A tyrosine flanked by leucines and an alanine marks one end of this largely helical site on the RNA polymerase sigma-70 factor from Bacteroides. The binder is a 67-residue minibinder. All structures and effects here are computed, not measured: each outcome comes from comparing predicted interfaces.

Target: MADKELILGLRQGDTKAFTVLYRKYWAKVYNFSRVYLSSVDDAEDVVQAVFLKLWESREFIRENDKLDSFLFIITRNLIFNQFRRSFNENAYRETVLSVIDSHLTNDVEEQIFVTDLKAYVDLLIKELSPRQQEIYRLSRMEYLTYREIAVRLSISEKTVERHINDALKILRKNLLIYSIFLSI

Starting binder: MEEAFRKVEELEGLPFSEAKERFMDIFLEANFEAFMADPSESPSSLRADLHSLYRAGVRIVVENARR

Modelled complex:
């Protein structure tokens, strides 16, 4: 059944059209989600949420819209919301930041790309406030604990933590996709 | 993928903040569309294409900031 026919049926509330769309695309949404989410349960939750949102938003899909683009927007937003909630997921931080900090590679092309990636990260950090940049540097380059940074800058540990978390959210958003390709 | 590479090339000359946001959308959409296409394609070939696209985008976005 062509996607145009499925979209028209979906807009009319045809549950058969919805079932066909689900069968056609659920595995692709799941596999895409697993690129970014390590938990099977989290990826399954994203799949369920994507198709629920597709059903709830069915009247907003124009007949000329590409279904792929609509599913992408929903899936992306749900995956990024999952990361926003999971502040303590150190695995993503360790993977992305360890690649940036390490130059243990024998391939010249990989060395050039690592250099470009380090420059990209530096540019991302520059978008932070001057205060956030200073706190990030003290933590990452001088290896100060949050307590030590708080003492040095005469601010609370909670303030230090908040600034570090904001910086990591920016980095995580912009680097997440690459970290998964590196693990393979 | 040719369309994604063309979109990345169009980022040349844009300010870093705008270029990086557009690059992320271009890359994520290309990734998603690859998964939505024929699943019989080799994962290694798909991964190499996506990796090349990411390299190109990072380079252009970094180069924009140096100009």
């Amino acid at each position: 059944m062509a996607d145009k026919e499925l979209i028209l049926g979906l807009r009319q509330g045809d549950t058969k059209a919805f079932t066909v769309l689900y069968r056609k695309y659920w595995a692709k949404v799941y596999n895409f989600s697993r690129v970014y989410l390590s938990s099977v349960d989290d990826a399954e939750d994203v799949v369920q949420a994507v198709f629920l949102k597709l059903w709830e938003s069915r009247e907003f899909i124009r007949e000329n819209d590409k279904l792929d683009s609509f599913l992408f927007i929903i899936t992306r937003n749900l995956i990024f919301n999952q990361f926003r909630r999971s502040f303590n997921e150190n695995a993503y931080r360790e993977t992305v930041l360890s690649v940036i900090d390490s130059h243990l590679t024998n391939d010249v092309e990989e060395q050039i790309f690592v250099t470009d990636l380090k420059a990209y990260v530096d540019l991302l950090i520059k978008e932070l406030s001057p205060r956030q940049q200073e706190i990030y540097r003290l933590s990452r380059m001088e290896y100060l604990t949050y307590r030590e940074i708080a003492v040095r800058l005469s601010i609370s540990e909670k303030t230090v933590e908040r600034h570090i978390n904001d910086a990591l959210k920016i980095l995580r958003k912009n680097l997440l996709i690459y970290s998964i390709f590196l693990s393979i | 993928m040719e369309e994604a590479f063309r979109k990345v090339e169009e980022l040349e000359g844009l300010p870093f903040s705008e270029a990086k946001e557009r690059f992320m959308d271009i890359f994520l959409e290309a990734n998603f569309e690859a998964f939505m296409a024929d699943p019989s394609e080799s994962p290694s070939s798909l991964r190499a294409d996506l990796h090349s696209l990411y390299r190109a985008g990072v380079r252009i976005v970094v180069e924009n900031a140096r100009r």

The binder meets the target through its second and third helices. Each variant is built on the template, the best design so far, and compared with it.

## F16Q and L28V

With F16Q and L28V together, binding is predicted to weaken sharply. In the template's second helix, F16 lies against target Y120, L123, L124 and E127, while L28 nestles among target Y36, F72, R76, F80 and I177. The variant cannot be placed reliably on the target. Glutamine makes one hydrophobic contact polar and valine shortens the other, so either could be responsible.

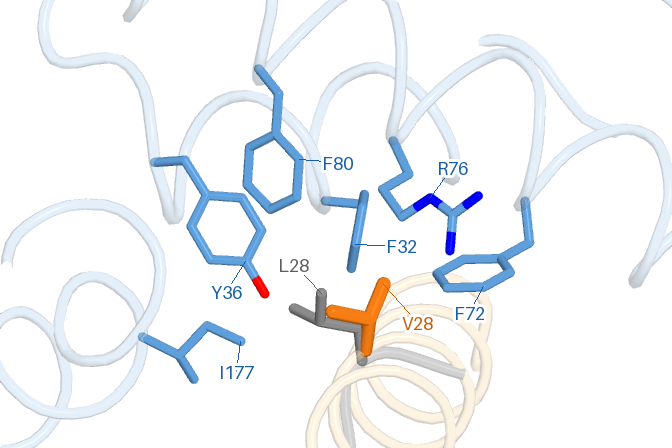
L28V laid onto the earlier pose, with the old side chain gray, the new one orange and target residues, including Y36, F72, F80 and I177, blue. The close-ups each come from a single predicted structure, whose polar contacts are dashed; the description keeps to bonds found in a majority of the models.

## F16Y and L50V

The F16Y, L50V variant shows essentially unchanged predicted binding. Y16 keeps target L123 and hydrogen-bonds to E127, but gives up Y120 and L124. On the third helix, V50 touches target F181 as leucine did. Elsewhere, binder K20 leaves target N174 and binder H51 leaves target Y178. The new hydrogen bond may offset lost packing, though the two substitutions cannot be separated. The template stays.

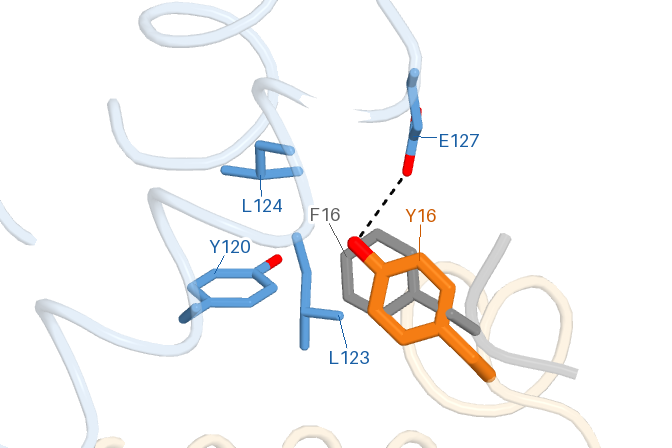
F16Y beside target Y120, L123, L124 and E127.

## K20F

The computed verdict on K20F is strongly destabilizing for binding. Binder K20, on the second helix, forms a salt bridge with target E127 and rests against Y120, L124 and N174. With phenylalanine, no dependable pose emerges. Lysine offers a flexible hydrocarbon stem with a charged tip, and a rigid, neutral ring presumably cannot serve both roles.

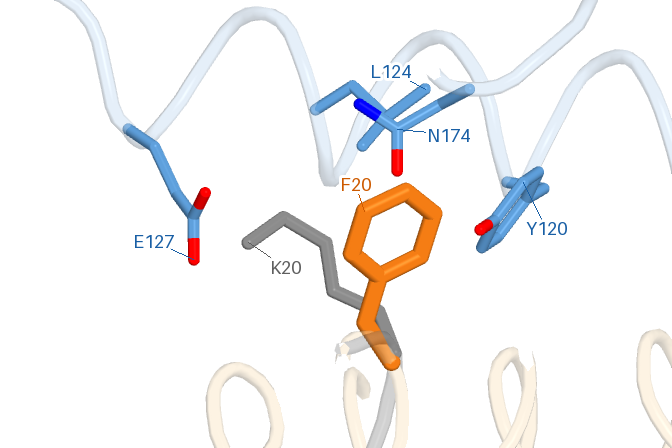
K20F laid onto the earlier pose, near target Y120, L124, E127 and N174.

## A65Q

A65Q probably leaves the binder holding the target less tightly. A65, near the end of the third helix, touches target L123, and with glutamine the binder's placement becomes uncertain. A methyl group suits close packing against leucine, whereas a longer, polar side chain may crowd it.

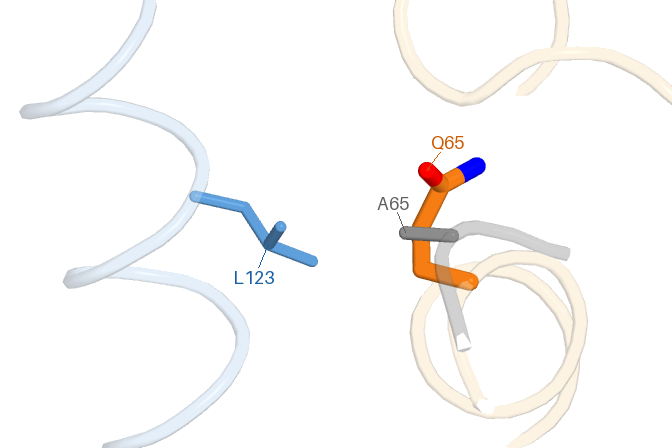
A65Q next to target L123.

## V58A

The binder with V58A is predicted to be a much weaker hit than the template. V58 projects from the third helix between target F113, D116 and Y120. The alanine variant has no trustworthy docked position. Removing two methyl groups likely leaves a gap between the target's aromatic rings.

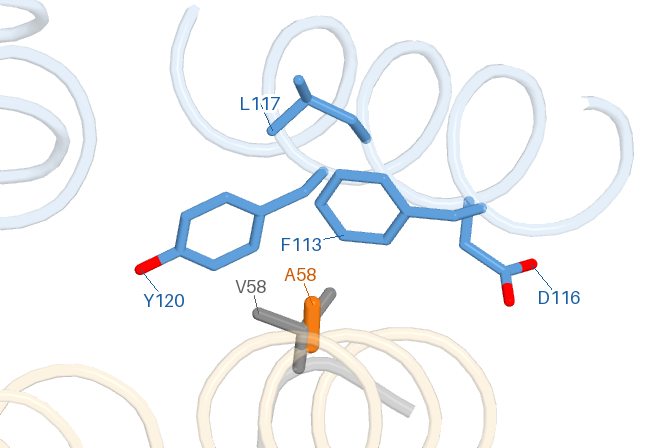
V58A among target F113, D116, L117 and Y120.

## P39G

When P39G is applied, the hold on the target is expected to strengthen. Position 39 lies in the loop between the binder's second and third helices, and neither residue there touches the target consistently. Binder F27 even loses target F181, so contacts do not explain the gain. Replacing rigid proline with flexible glycine may let the helices settle more favorably. This variant becomes the template.

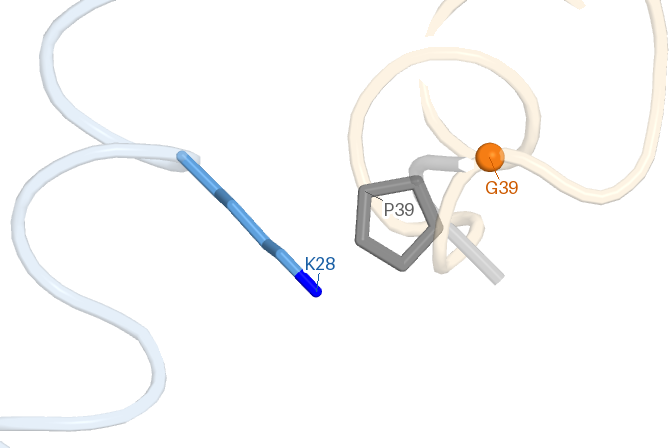
P39G with target K28.

## F35L

For F35L, the prediction is greatly weakened binding. In the current template, F35 sits late in the second helix against target N31, F32, V35 and I184. With leucine, the complex is no longer modelled convincingly. Both side chains are hydrophobic, which suggests that the ring's size and flat face matter here.

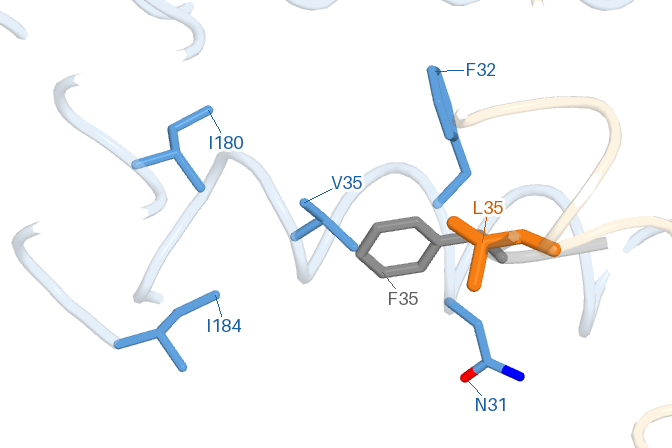
F35L near target N31, F32, V35, I180 and I184.

## L28I

The L28I variant shows poorer predicted binding. I28 retains target F72, F80 and I177 but loses Y36 and R76. Isoleucine is the same size as leucine, but branches closer to the backbone and probably fills this pocket less well. The earlier L28V shares that branching, although its effect is entangled with F16Q.

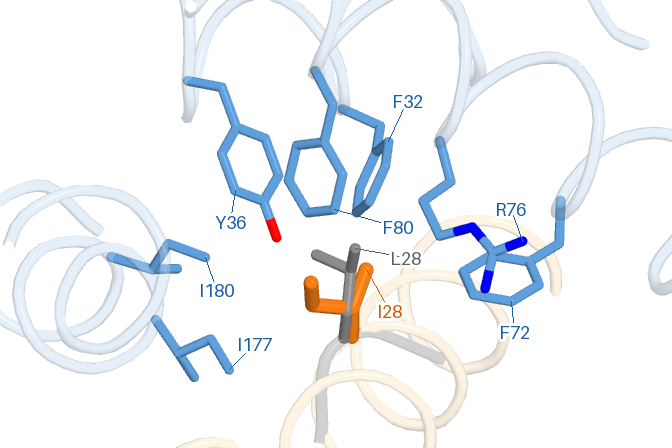
L28I among target residues including Y36, F72, R76, F80 and I177.

## R59I

R59I is modelled as highly destabilizing for binding. Binder R59, on the third helix, forms a salt bridge with target D116, and the isoleucine variant finds no credible pose. A short hydrocarbon side chain cannot pair with aspartate, and the loss of that pairing on an acidic stretch of the target is the likely cause.

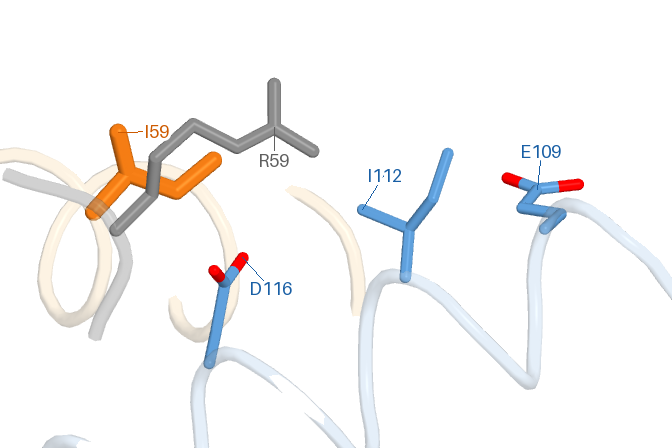
R59I near target E109, I112 and D116.

## A37Q

A37Q probably leaves the binder attached about as tightly as before. A37, at the end of the second helix, only grazes target K28, and glutamine makes no lasting contact. Binder R47 also slips away from target I184, at no evident cost. This peripheral position appears to have room for a polar side chain, but the template is unchanged.

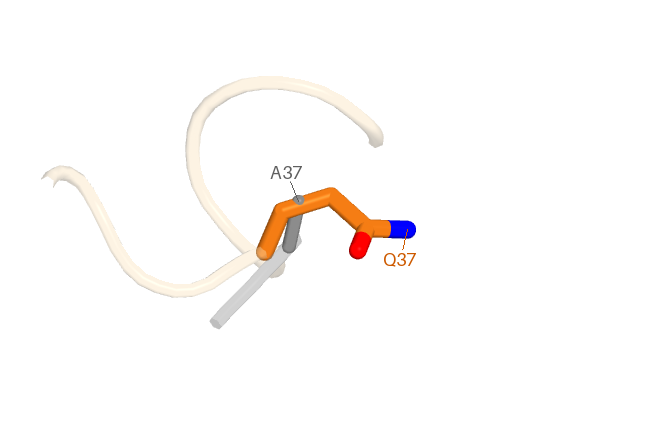
A37Q, with no target residue close enough to be drawn.

## E12K and D49S

The binder with E12K and D49S is a far stronger predicted hit than the template. Neither position 12, in a loop, nor position 49, in the third helix, contacts the target steadily before or after. The interface shifts around them: binder F27 regains target F181, binder N31 meets target F72, and binder A34 meets target F32. Meanwhile, binder K20 loses target N174, binder L28 loses target Y36, and the salt bridge from binder D25 to target R76 disappears.

Both substitutions make the binder less negative, which might alter its own helix packing or its approach to the target's acidic residues. Neither can be credited alone, and both enter the template.

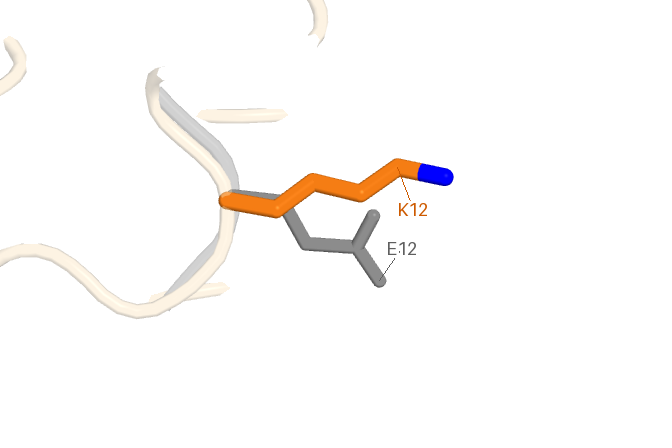
E12K, with the old binder laid onto the new pose and no target residue close enough to be drawn.

## D38R and V58Q

When D38R and V58Q are applied, binding is expected to weaken severely. In the binder's loop, D38 rests against target K28 and hydrogen-bonds to its backbone, while V58 still lies between target F113, D116 and Y120. The variant's pose is unresolved. Arginine would bring positive charge next to a lysine, and glutamine would put a polar amide between aromatic rings. The result fits the preference for valine suggested by V58A, but D38R may contribute too.

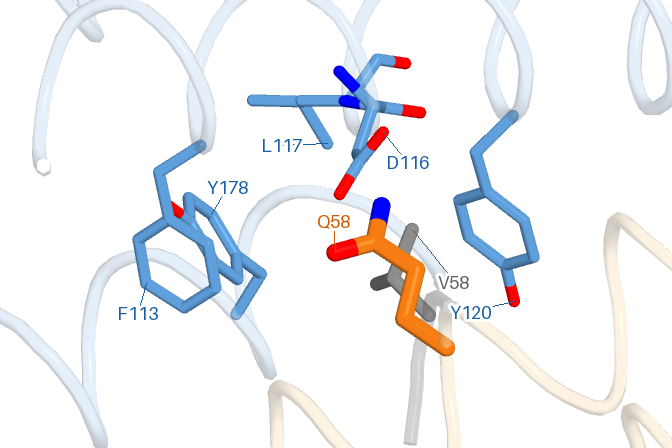
V58Q among target F113, D116, L117, Y120 and Y178.

## P43M

With P43M, predicted binding falls far below the template's. P43, early in the third helix, presses against target R34 and V35, while methionine keeps neither contact. Binder N31 and A34 lose their recent contacts with target F72 and F32, and binder K20 leaves target Y120. In exchange, binder M24 and L28 reach target N174 and I177, and the salt bridge between binder D25 and target R76 returns, evidently without compensating. Proline may both provide a compact contact and fix the start of the helix.

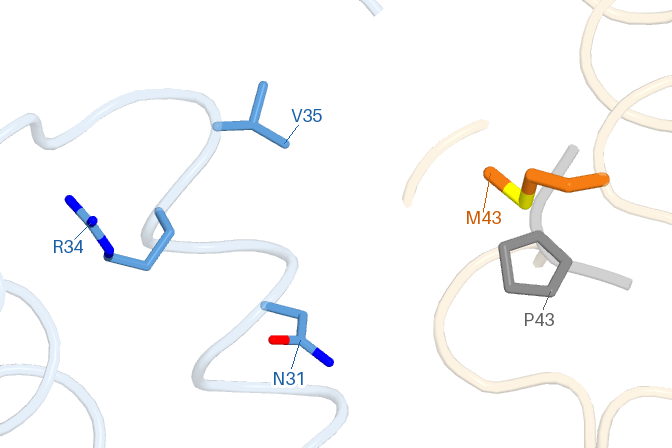
P43M beside target N31, R34 and V35.

## G57Y

The G57Y variant shows better predicted binding. Glycine, in the third helix, has no stable contact with the target, whereas Y57 both packs against target Y120 and hydrogen-bonds to it. Binder F27 also gains target F80, and binder R47 gains target V35 and a hydrogen bond to the backbone of S183. Binder K20 leaves target Y120, and binder R55 loses a hydrogen bond to the backbone of target E109. Tyrosine probably helps by covering available aromatic surface, and it also favors a helix more than glycine does. G57Y joins the template.

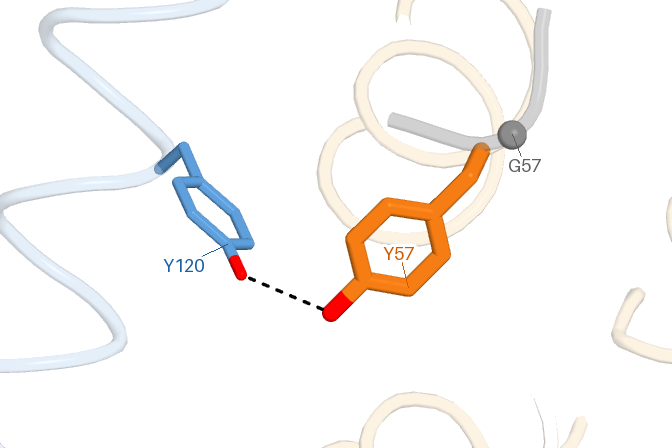
G57Y next to target Y120.

## H51F

H51F is computed to be roughly neutral for binding. On the third helix, H51 touches target F181, and phenylalanine keeps that contact while adding F113. However, binder R47 loses its contact with target V35 and its hydrogen bond to S183. The gain and losses may cancel, and the template keeps histidine.

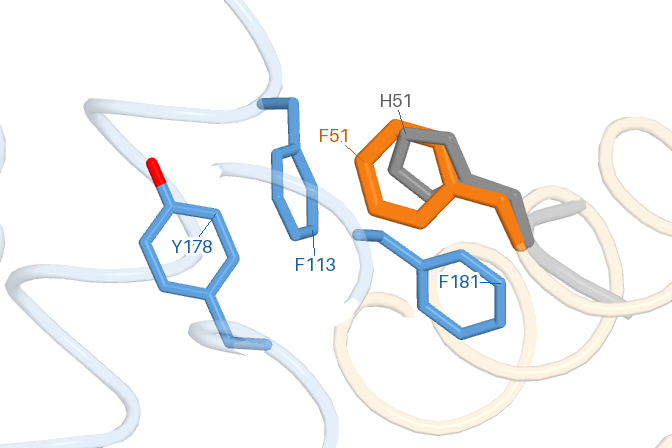
H51F near target F113, Y178 and F181.

## What this target wants

The best design carries E12K, P39G, D49S and G57Y. It is predicted to bind far better than the starting binder, with a confidently modelled interface.

Final binder: MEEAFRKVEELKGLPFSEAKERFMDIFLEANFEAFMADGSESPSSLRASLHSLYRAYVRIVVENARR

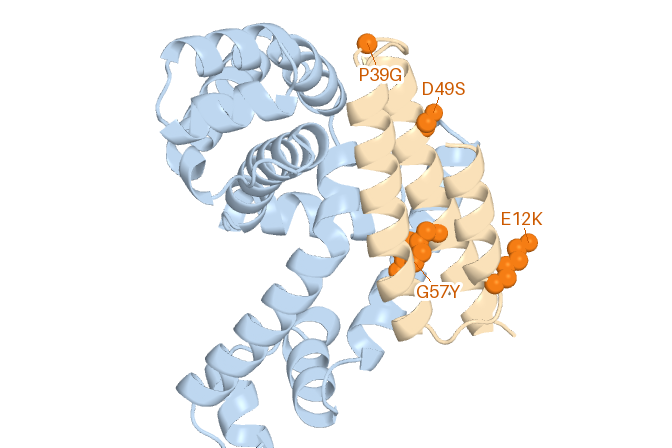
The whole final complex, with the target pale blue, the binder pale orange and side chains that differ from the start as orange spheres.

The predictions favor closely fitted hydrophobic side chains around target Y120 and L123: an aromatic ring at binder position 16, tyrosine at 57, valine at 58 and a small alanine at 65. Beside this patch, they favor positive charges, with binder K20 facing target E127 and binder R59 facing target D116.

Around target F32, V35 and F72, shape appears to matter as much as hydrophobicity. The preferred binder residues are leucine at 28, phenylalanine at 35 and proline at 43. Away from direct contact, glycine at 39 and the pairing of K12 with S49 are favored, while positions 37, 50 and 51 tolerate the substitutions tried.

The modelling argues against replacing those lysine and arginine side chains with hydrophobic ones, shrinking or rebranching well-fitted side chains, and putting polar groups into snug hydrophobic contacts.